Q: The target is a pyridoxamine 5'-phosphate oxidase N-terminal domain-containing protein from Ilumatobacter: MKLPEAYFDLLDAPVNGLLATVMSSGAPQVSPVWFLRDGDEILVSSVGGRLRERHVSANPSVAFTVVDPRNLMRYIEIRGTMTVTADPTASTRDAVCRKHGFEDGTAFDKPGTPRITLRLTPTFVVEH

The starting nanobody, numbered sequentially, is: QVQLQESGGGLVQAGGSLRLSCAASGHTFIIGVVGWFRQAPGKEREFVGAISWIGGSTSYADSVKDRFTISRDNAKNTVYLEMNNLKPEDTAVYYCAADDPDNNYWEEPEEYLYWGQGTQVTVSS

Structure prediction before any mutation:
Amino acid sequence: MKLPEAYFDLLDAPVNGLLATVMSSGAPQVSPVWFLRDGDEILVSSVGGRLRERHVSANPSVAFTVVDPRNLMRYIEIRGTMTVTADPTASTRDAVCRKHGFEDGTAFDKPGTPRITLRLTPTFVVEH
Amino acid sequence: QVQLQESGGGLVQAGGSLRLSCAASGHTFIIGVVGWFRQAPGKEREFVGAISWIGGSTSYADSVKDRFTISRDNAKNTVYLEMNNLKPEDTAVYYCAADDPDNNYWEEPEEYLYWGQGTQVTVSS
Repeated sequence: MKLPEAYFDLLDAPVNGLLATVMSSGAPQVSPVWFLRDGDEILVSSVGGRLRERHVSANPSVAFTVVDPRNLMRYIEIRGTMTVTADPTASTRDAVCRKHGFEDGTAFDKPGTPRITLRLTPTFVVEH
Repeated sequence: QVQLQESGGGLVQAGGSLRLSCAASGHTFIIGVVGWFRQAPGKEREFVGAISWIGGSTSYADSVKDRFTISRDNAKNTVYLEMNNLKPEDTAVYYCAADDPDNNYWEEPEEYLYWGQGTQVTVSS
């Protein structure tokens, strides 16, 4: 599914997105994340082996929202399927860090920290 | 990267009090949460409590609720664990751990990237 170009200004800005996942208990969990738009998909970098990765692997149904910080009535909600892929060069971490003004993504990790990419493929979009 | 160092452990009588410190250094701007864990000999590491680095919200294990208090001193990049009314079952090596703001699973030790070396607390009857 395509993401609306009218919201690329927001999706490409250095702002947080809110990512909602389903925990093993069936309960929702939501928190802010840094993210990157890759065409019509959303990427989130995560340290490998964490609970969010395990929750997404068990239940790939997610929701993702970005609110315009200049107009809190304007937001985009993206629902879809999130998949896990290896990121052995930590390229998603580095790209997201650069988006937010940090040229050296390695500052965030201990040497040898494994990185994975969480990739959201949209199935439903709400433009507000 | 972040380095953590615990201090303040020792021997104390049951009913007594002790305050542990966790001093953070390095890239401390990446810290979102600091947790306290403990491990008695032959046991698995268990959650004691945690504090959000900026917001100051705290969470505690049921076994220590109302006896232990976690606080943070922003100027010193230090988190404290104040332990009151200590019991022999509180005897353990106490560890502080830190993770980024994305950690919302504070009770899970495998979620924490950075760990101190631990400080021994022994409670005698």

A: All structures and binding effects here are computed predictions, not laboratory measurements.

Q: In the binder, Phe29 rests on target Phe102, Tyr105 on target Leu51 and His55, and Tyr114 on target Lys110. What does Phe29Leu/Tyr105Arg/Tyr114Phe do?

A: This variant is expected to be a weaker binder. It has no reliable placement on the target, and no single substitution can be blamed.

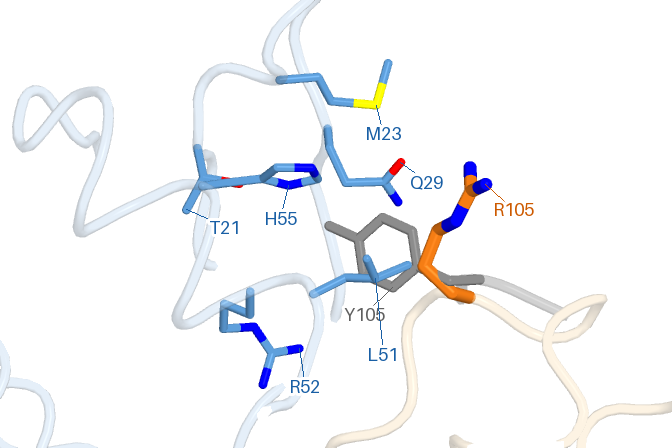
Tyr105Arg near target Leu51 and His55, with the old side chain gray, the new one orange and target residues blue. In every panel, a dashed line is a polar contact in that particular model; a bond that most other predictions lack is treated as absent in the text.

Q: And Ser52Ala/Asn104Tyr/Tyr105Arg? Binder Ser52 has no lasting contact, while Asn104 hydrogen-bonds to target Ser31 and Tyr105 to target His55.

A: Predicted binding is about the same, so the parent sequence stays. Arg105 keeps only target Leu51, but Tyr104 takes over the His55 hydrogen bond, which may compensate.

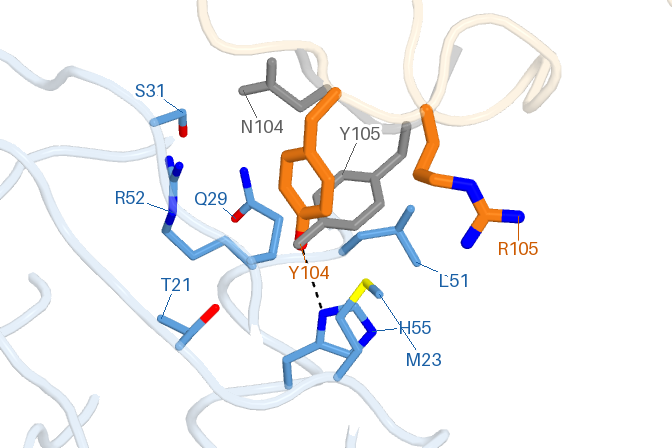
Asn104Tyr/Tyr105Arg beside target Gln29, Leu51, Arg52 and His55.

Q: Binder Pro101 makes no steady contact, and Leu113 bonds through its backbone to target Lys110. How does Pro101Phe/Leu113Gly fare?

A: It is expected to be a much stronger binder and becomes the parent sequence. The contacts don't explain why: Phe101 finds no steady partner, Gly113 keeps the same bond, and binder Asp100 loses its salt bridge to target Arg50. Perhaps the CDR3 loop gains useful freedom.

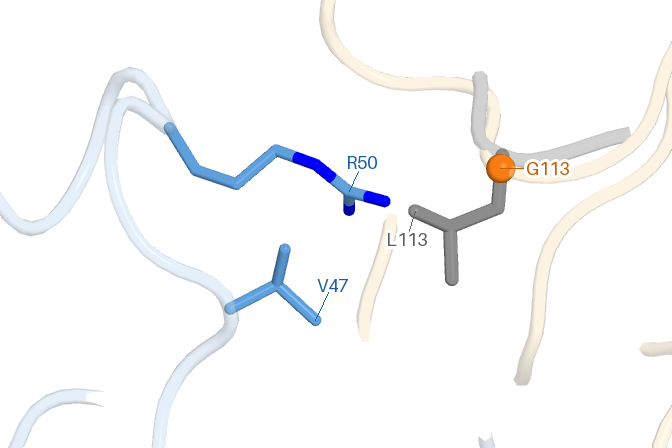
Leu113Gly near target Val47 and Arg50.

Q: What about His27Lys/Tyr114Ile? His27 in CDR1 touches target Ala107, and Tyr114 now lies against target Lys110 and bonds to its backbone.

A: A weaker binder is expected. Lys27 still meets Ala107, but Ile114 loses steady contact, and binder Gln1 lets go of target Ala107 and Pro111. Position 114 probably needs a ring's reach.

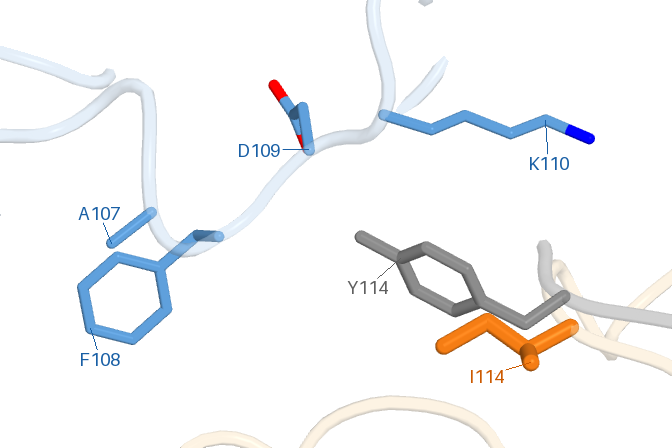
Tyr114Ile beside target Ala107 through Lys110.

Q: Phe29Asn/Tyr114Phe changes that same tyrosine and the CDR1 ring resting on target Phe102. What follows?

A: This one is expected to be a stronger binder, and both substitutions carry forward. Asn29 only grazes Phe102, while Phe114 spreads over target Phe108, Asp109 and Lys110. Without its hydroxyl the ring may settle better, though either substitution could be responsible.

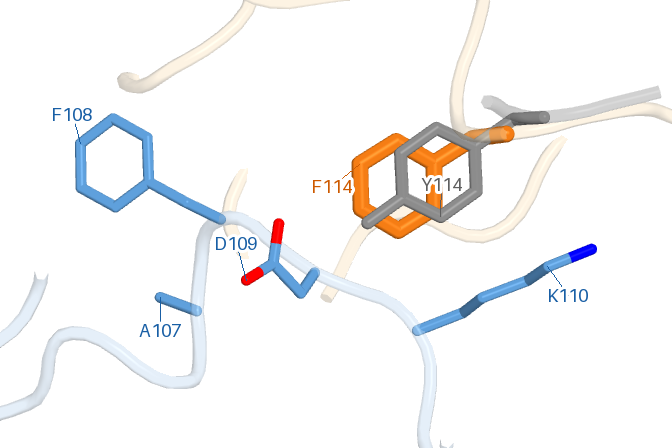
Tyr114Phe beside target Phe108, Asp109 and Lys110.

Q: And Asn29Phe/Glu110Asp/Gly113Asp? Asn29 skims target Phe102, Glu110's backbone bonds to target Arg50, and Gly113 brushes target Arg50 and Lys110.

A: The variant is expected to be a much weaker binder. Phe29 regains its packing and Asp113 forms a salt bridge with Arg50, but Asp113 also approaches target Asp109. That repulsion, plus binder Asp100 and Phe114 leaving target Phe108, may outweigh the gains.

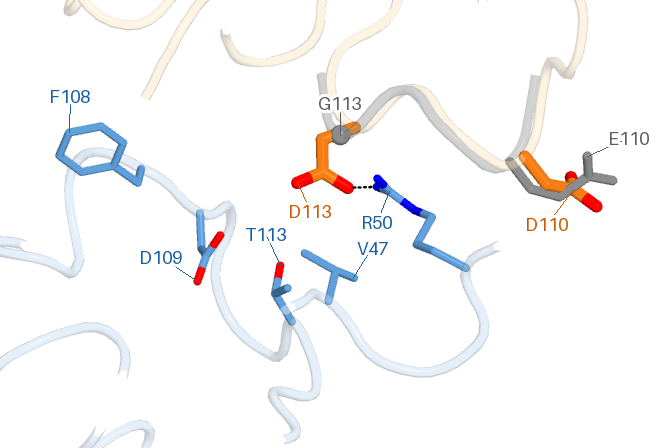
Glu110Asp/Gly113Asp near target Arg50, Phe108 and Asp109.

Q: In the parent sequence, Phe101 now leans on target Trp34, and Tyr112 hardly reaches target Arg50. What of Phe101Gly/Tyr112Asp?

A: A much weaker binder is expected, with no dependable bound arrangement. Removing two rings may cost both packing and support for the loop.

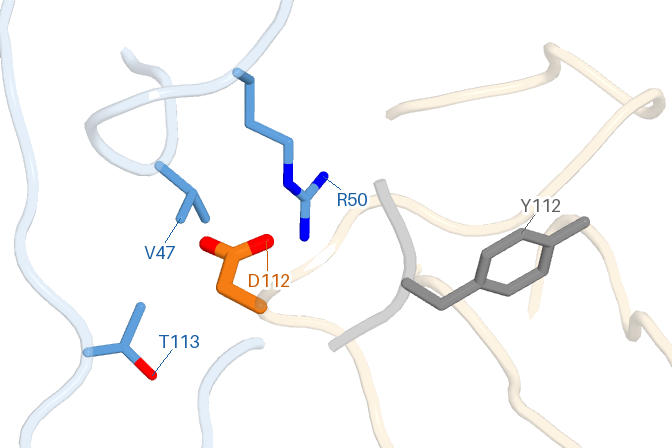
Tyr112Asp laid onto the earlier design's pose, near target Val47, Arg50 and Thr113.

Q: How about Phe101Trp/Asn104Arg/Gly113Ala? Phe101 meets target Trp34, Asn104 bonds to target Ser31, and Gly113 makes only glancing contacts.

A: It is expected to be a much weaker binder. Trp101 covers target Pro32, Val33 and Trp34, and Arg104 bonds to Pro32's backbone, but the Ser31 bond disappears and binder Tyr105 stops packing against target Gln29. The added bulk may strain the loop.

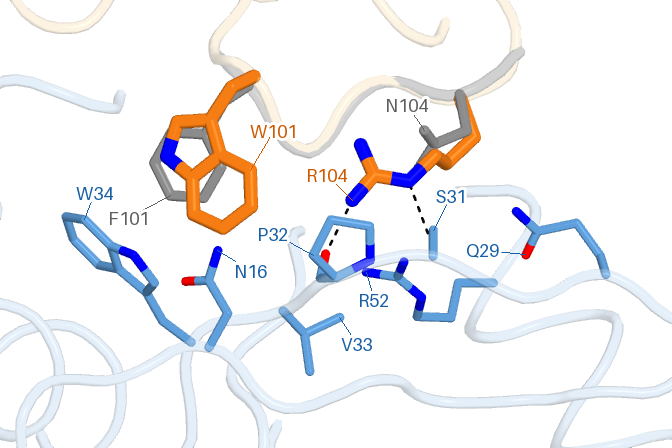
Phe101Trp/Asn104Arg beside target Ser31 through Trp34.

Q: Binder Asp102 forms a salt bridge with target Arg52, Asn104 bonds to target Ser31, and Glu110's backbone to target Arg50. What does Asp102Ser/Asn104Ser/Glu110Asp give?

A: A stronger binder is expected, making this the parent sequence. Ser102 and Asp110 touch only lightly, but Ser104 bonds to target Gln29 and Ser31, and binder Phe101 adds target Asn16, Pro32 and Val33. Smaller neighbours may let that ring sit deeper.

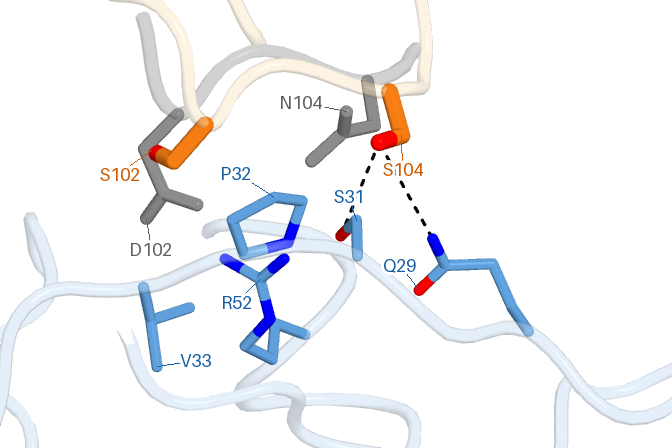
Asp102Ser/Asn104Ser near target Gln29, Ser31 and Arg52.

Q: And Asp110Ser/Gly113Tyr/Phe114Met? Asp110 and Gly113 graze target Arg50, while Phe114 covers target Phe108 through Lys110.

A: That is expected to be a much weaker binder. Tyr113 takes over target Phe108 and Asp109, leaving Met114 only Lys110. A ring at 113 seems a poor replacement for glycine followed by phenylalanine.

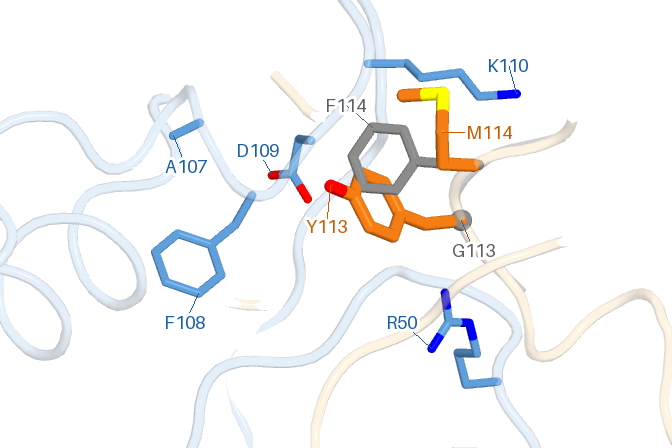
Gly113Tyr/Phe114Met beside target Phe108, Asp109 and Lys110.

Q: Asn29Thr/Phe101Asn/Phe114Asp alters the light touch on target Phe102 and the rings on target Trp34 and Phe108. What happens?

A: The result is expected to be a much weaker binder. The nanobody shifts, Thr29 and Asn101 hold no steady contact, and Asp114 scarcely reaches target Lys110. Small polar groups probably cannot replace the surface those rings bury.

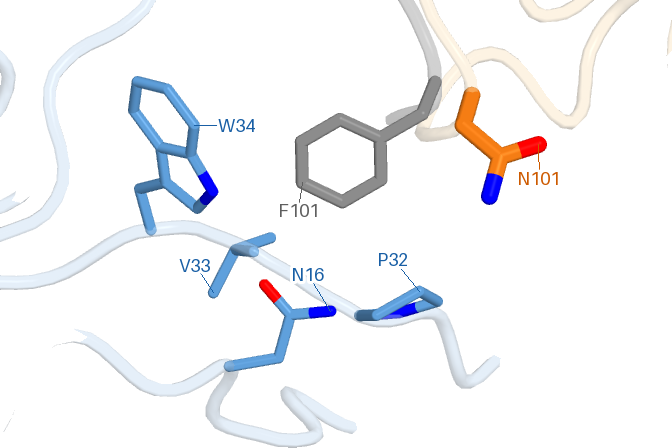
Phe101Asn near target Asn16, Pro32, Val33 and Trp34.

Q: Binder Tyr112 and Gly113 both just brush target Arg50. What about Tyr112Pro/Gly113Pro?

A: A much weaker binder is expected. Binder Asp110 gains a salt bridge to target Arg54, but Phe101 loses target Asn16 and Pro32, and Ser104 its bond to target Ser31. Rigid prolines may distort distant parts of CDR3.

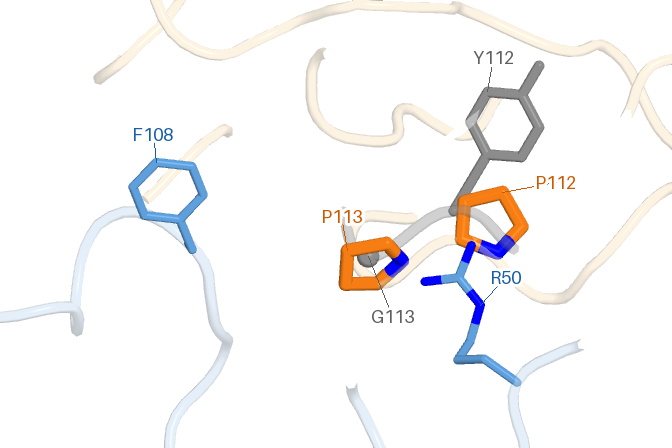
Tyr112Pro/Gly113Pro near target Arg50 and Phe108.

Q: And Asp99Gly/Tyr105Arg? Asp99 pairs with target Arg50, and Tyr105 contacts target Met23, Gln29, Leu51 and His55.

A: This variant is expected to be a much weaker binder, and its placement is uncertain. It removes a salt bridge and adds positive charge near target arginines, a plausible cost, although Arg105 is tolerated in the earlier variant with Tyr104.

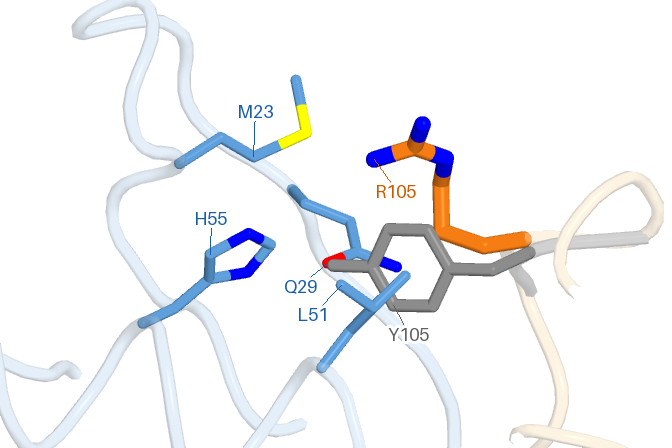
Tyr105Arg beside target Met23, Gln29, Leu51 and His55.

Q: What does Ser102Gln/Tyr105Trp/Glu108Lys do? Ser102 skims target Ser31, Pro32 and Arg52, Tyr105 hydrogen-bonds to target Gln29 and His55, and Glu108 rests on target Leu51.

A: It is expected to be a stronger binder and becomes the parent sequence. Gln102 lies against target Val33, bonds to target Trp34's backbone, and uses its own backbone to bond to Arg52. Trp105 covers target Gln29, Leu51, Arg52 and His55, while Lys108 hardly touches. Longer reach and a broader ring may both help.

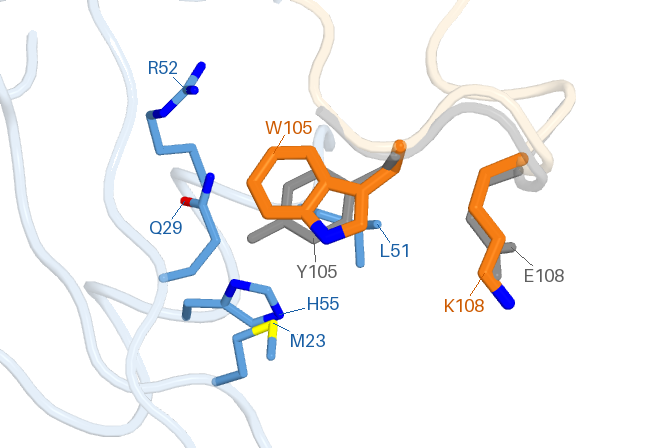
Tyr105Trp/Glu108Lys near target Gln29, Leu51, Arg52 and His55.

Q: And Trp105Tyr/Phe114Tyr, with Trp105 on that patch and Phe114 on target Phe108 through Lys110?

A: A weaker binder is expected. Tyr105 bonds to target His55 and Tyr114 to the backbone of target Ala107 and Asp109, but target Arg52 loses both the ring contact and its bond to binder Gln102. The new hydrogen bonds may not repay those losses and the cost of stripping water from the hydroxyls.

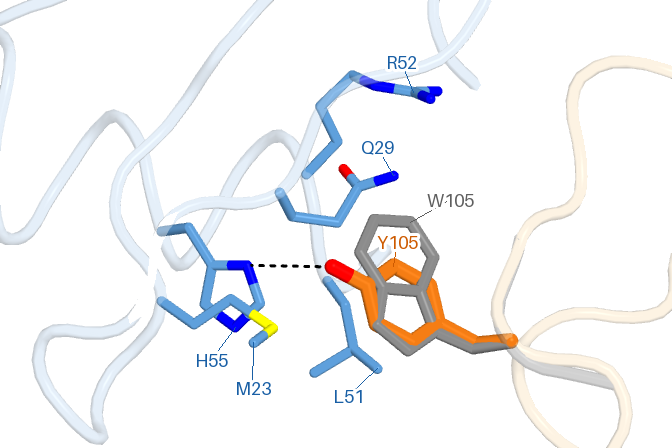
Trp105Tyr beside target Met23, Gln29, Arg52 and His55.

Q: Which design is best overall?

A: The variant that adds Ser102Gln/Tyr105Trp/Glu108Lys, which has a confidently modelled interface and is expected to be a much stronger binder than the start. Altogether it carries Phe29Asn/Pro101Phe/Asp102Gln/Asn104Ser/Tyr105Trp/Glu108Lys/Glu110Asp/Leu113Gly/Tyr114Phe.

Its sequence is: QVQLQESGGGLVQAGGSLRLSCAASGHTNIIGVVGWFRQAPGKEREFVGAISWIGGSTSYADSVKDRFTISRDNAKNTVYLEMNNLKPEDTAVYYCAADDFQNSWWEKPDEYGFWGQGTQVTVSS

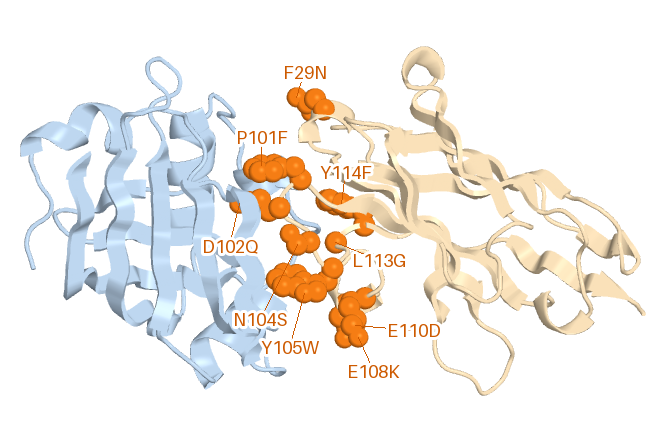
The final complex, with the target pale blue, the binder pale orange and side chains that differ from the start as orange spheres.

Q: What does this target want from a binder?

A: The predictions favor three aromatic anchors in CDR3: Phe101 on target Asn16 and Pro32 through Trp34, Trp105 on the target helix bearing Leu51, Arg52 and His55, and Phe114 on target Phe108 through Lys110. They also favor neutral hydrogen-bonding residues, Gln102 and a small Ser104, and glycine at 113. Unchanged binder Asp99 and Glu111 hold target Arg50, while Gln1, His27 and Ile30 cover the target around Ala107 and Phe108.

They disfavor stripping the rings from 101 or 114, prolines at 112 and 113, and trading packing for extra polar bonds. Because the substitutions come in groups, each single-position preference remains an inference.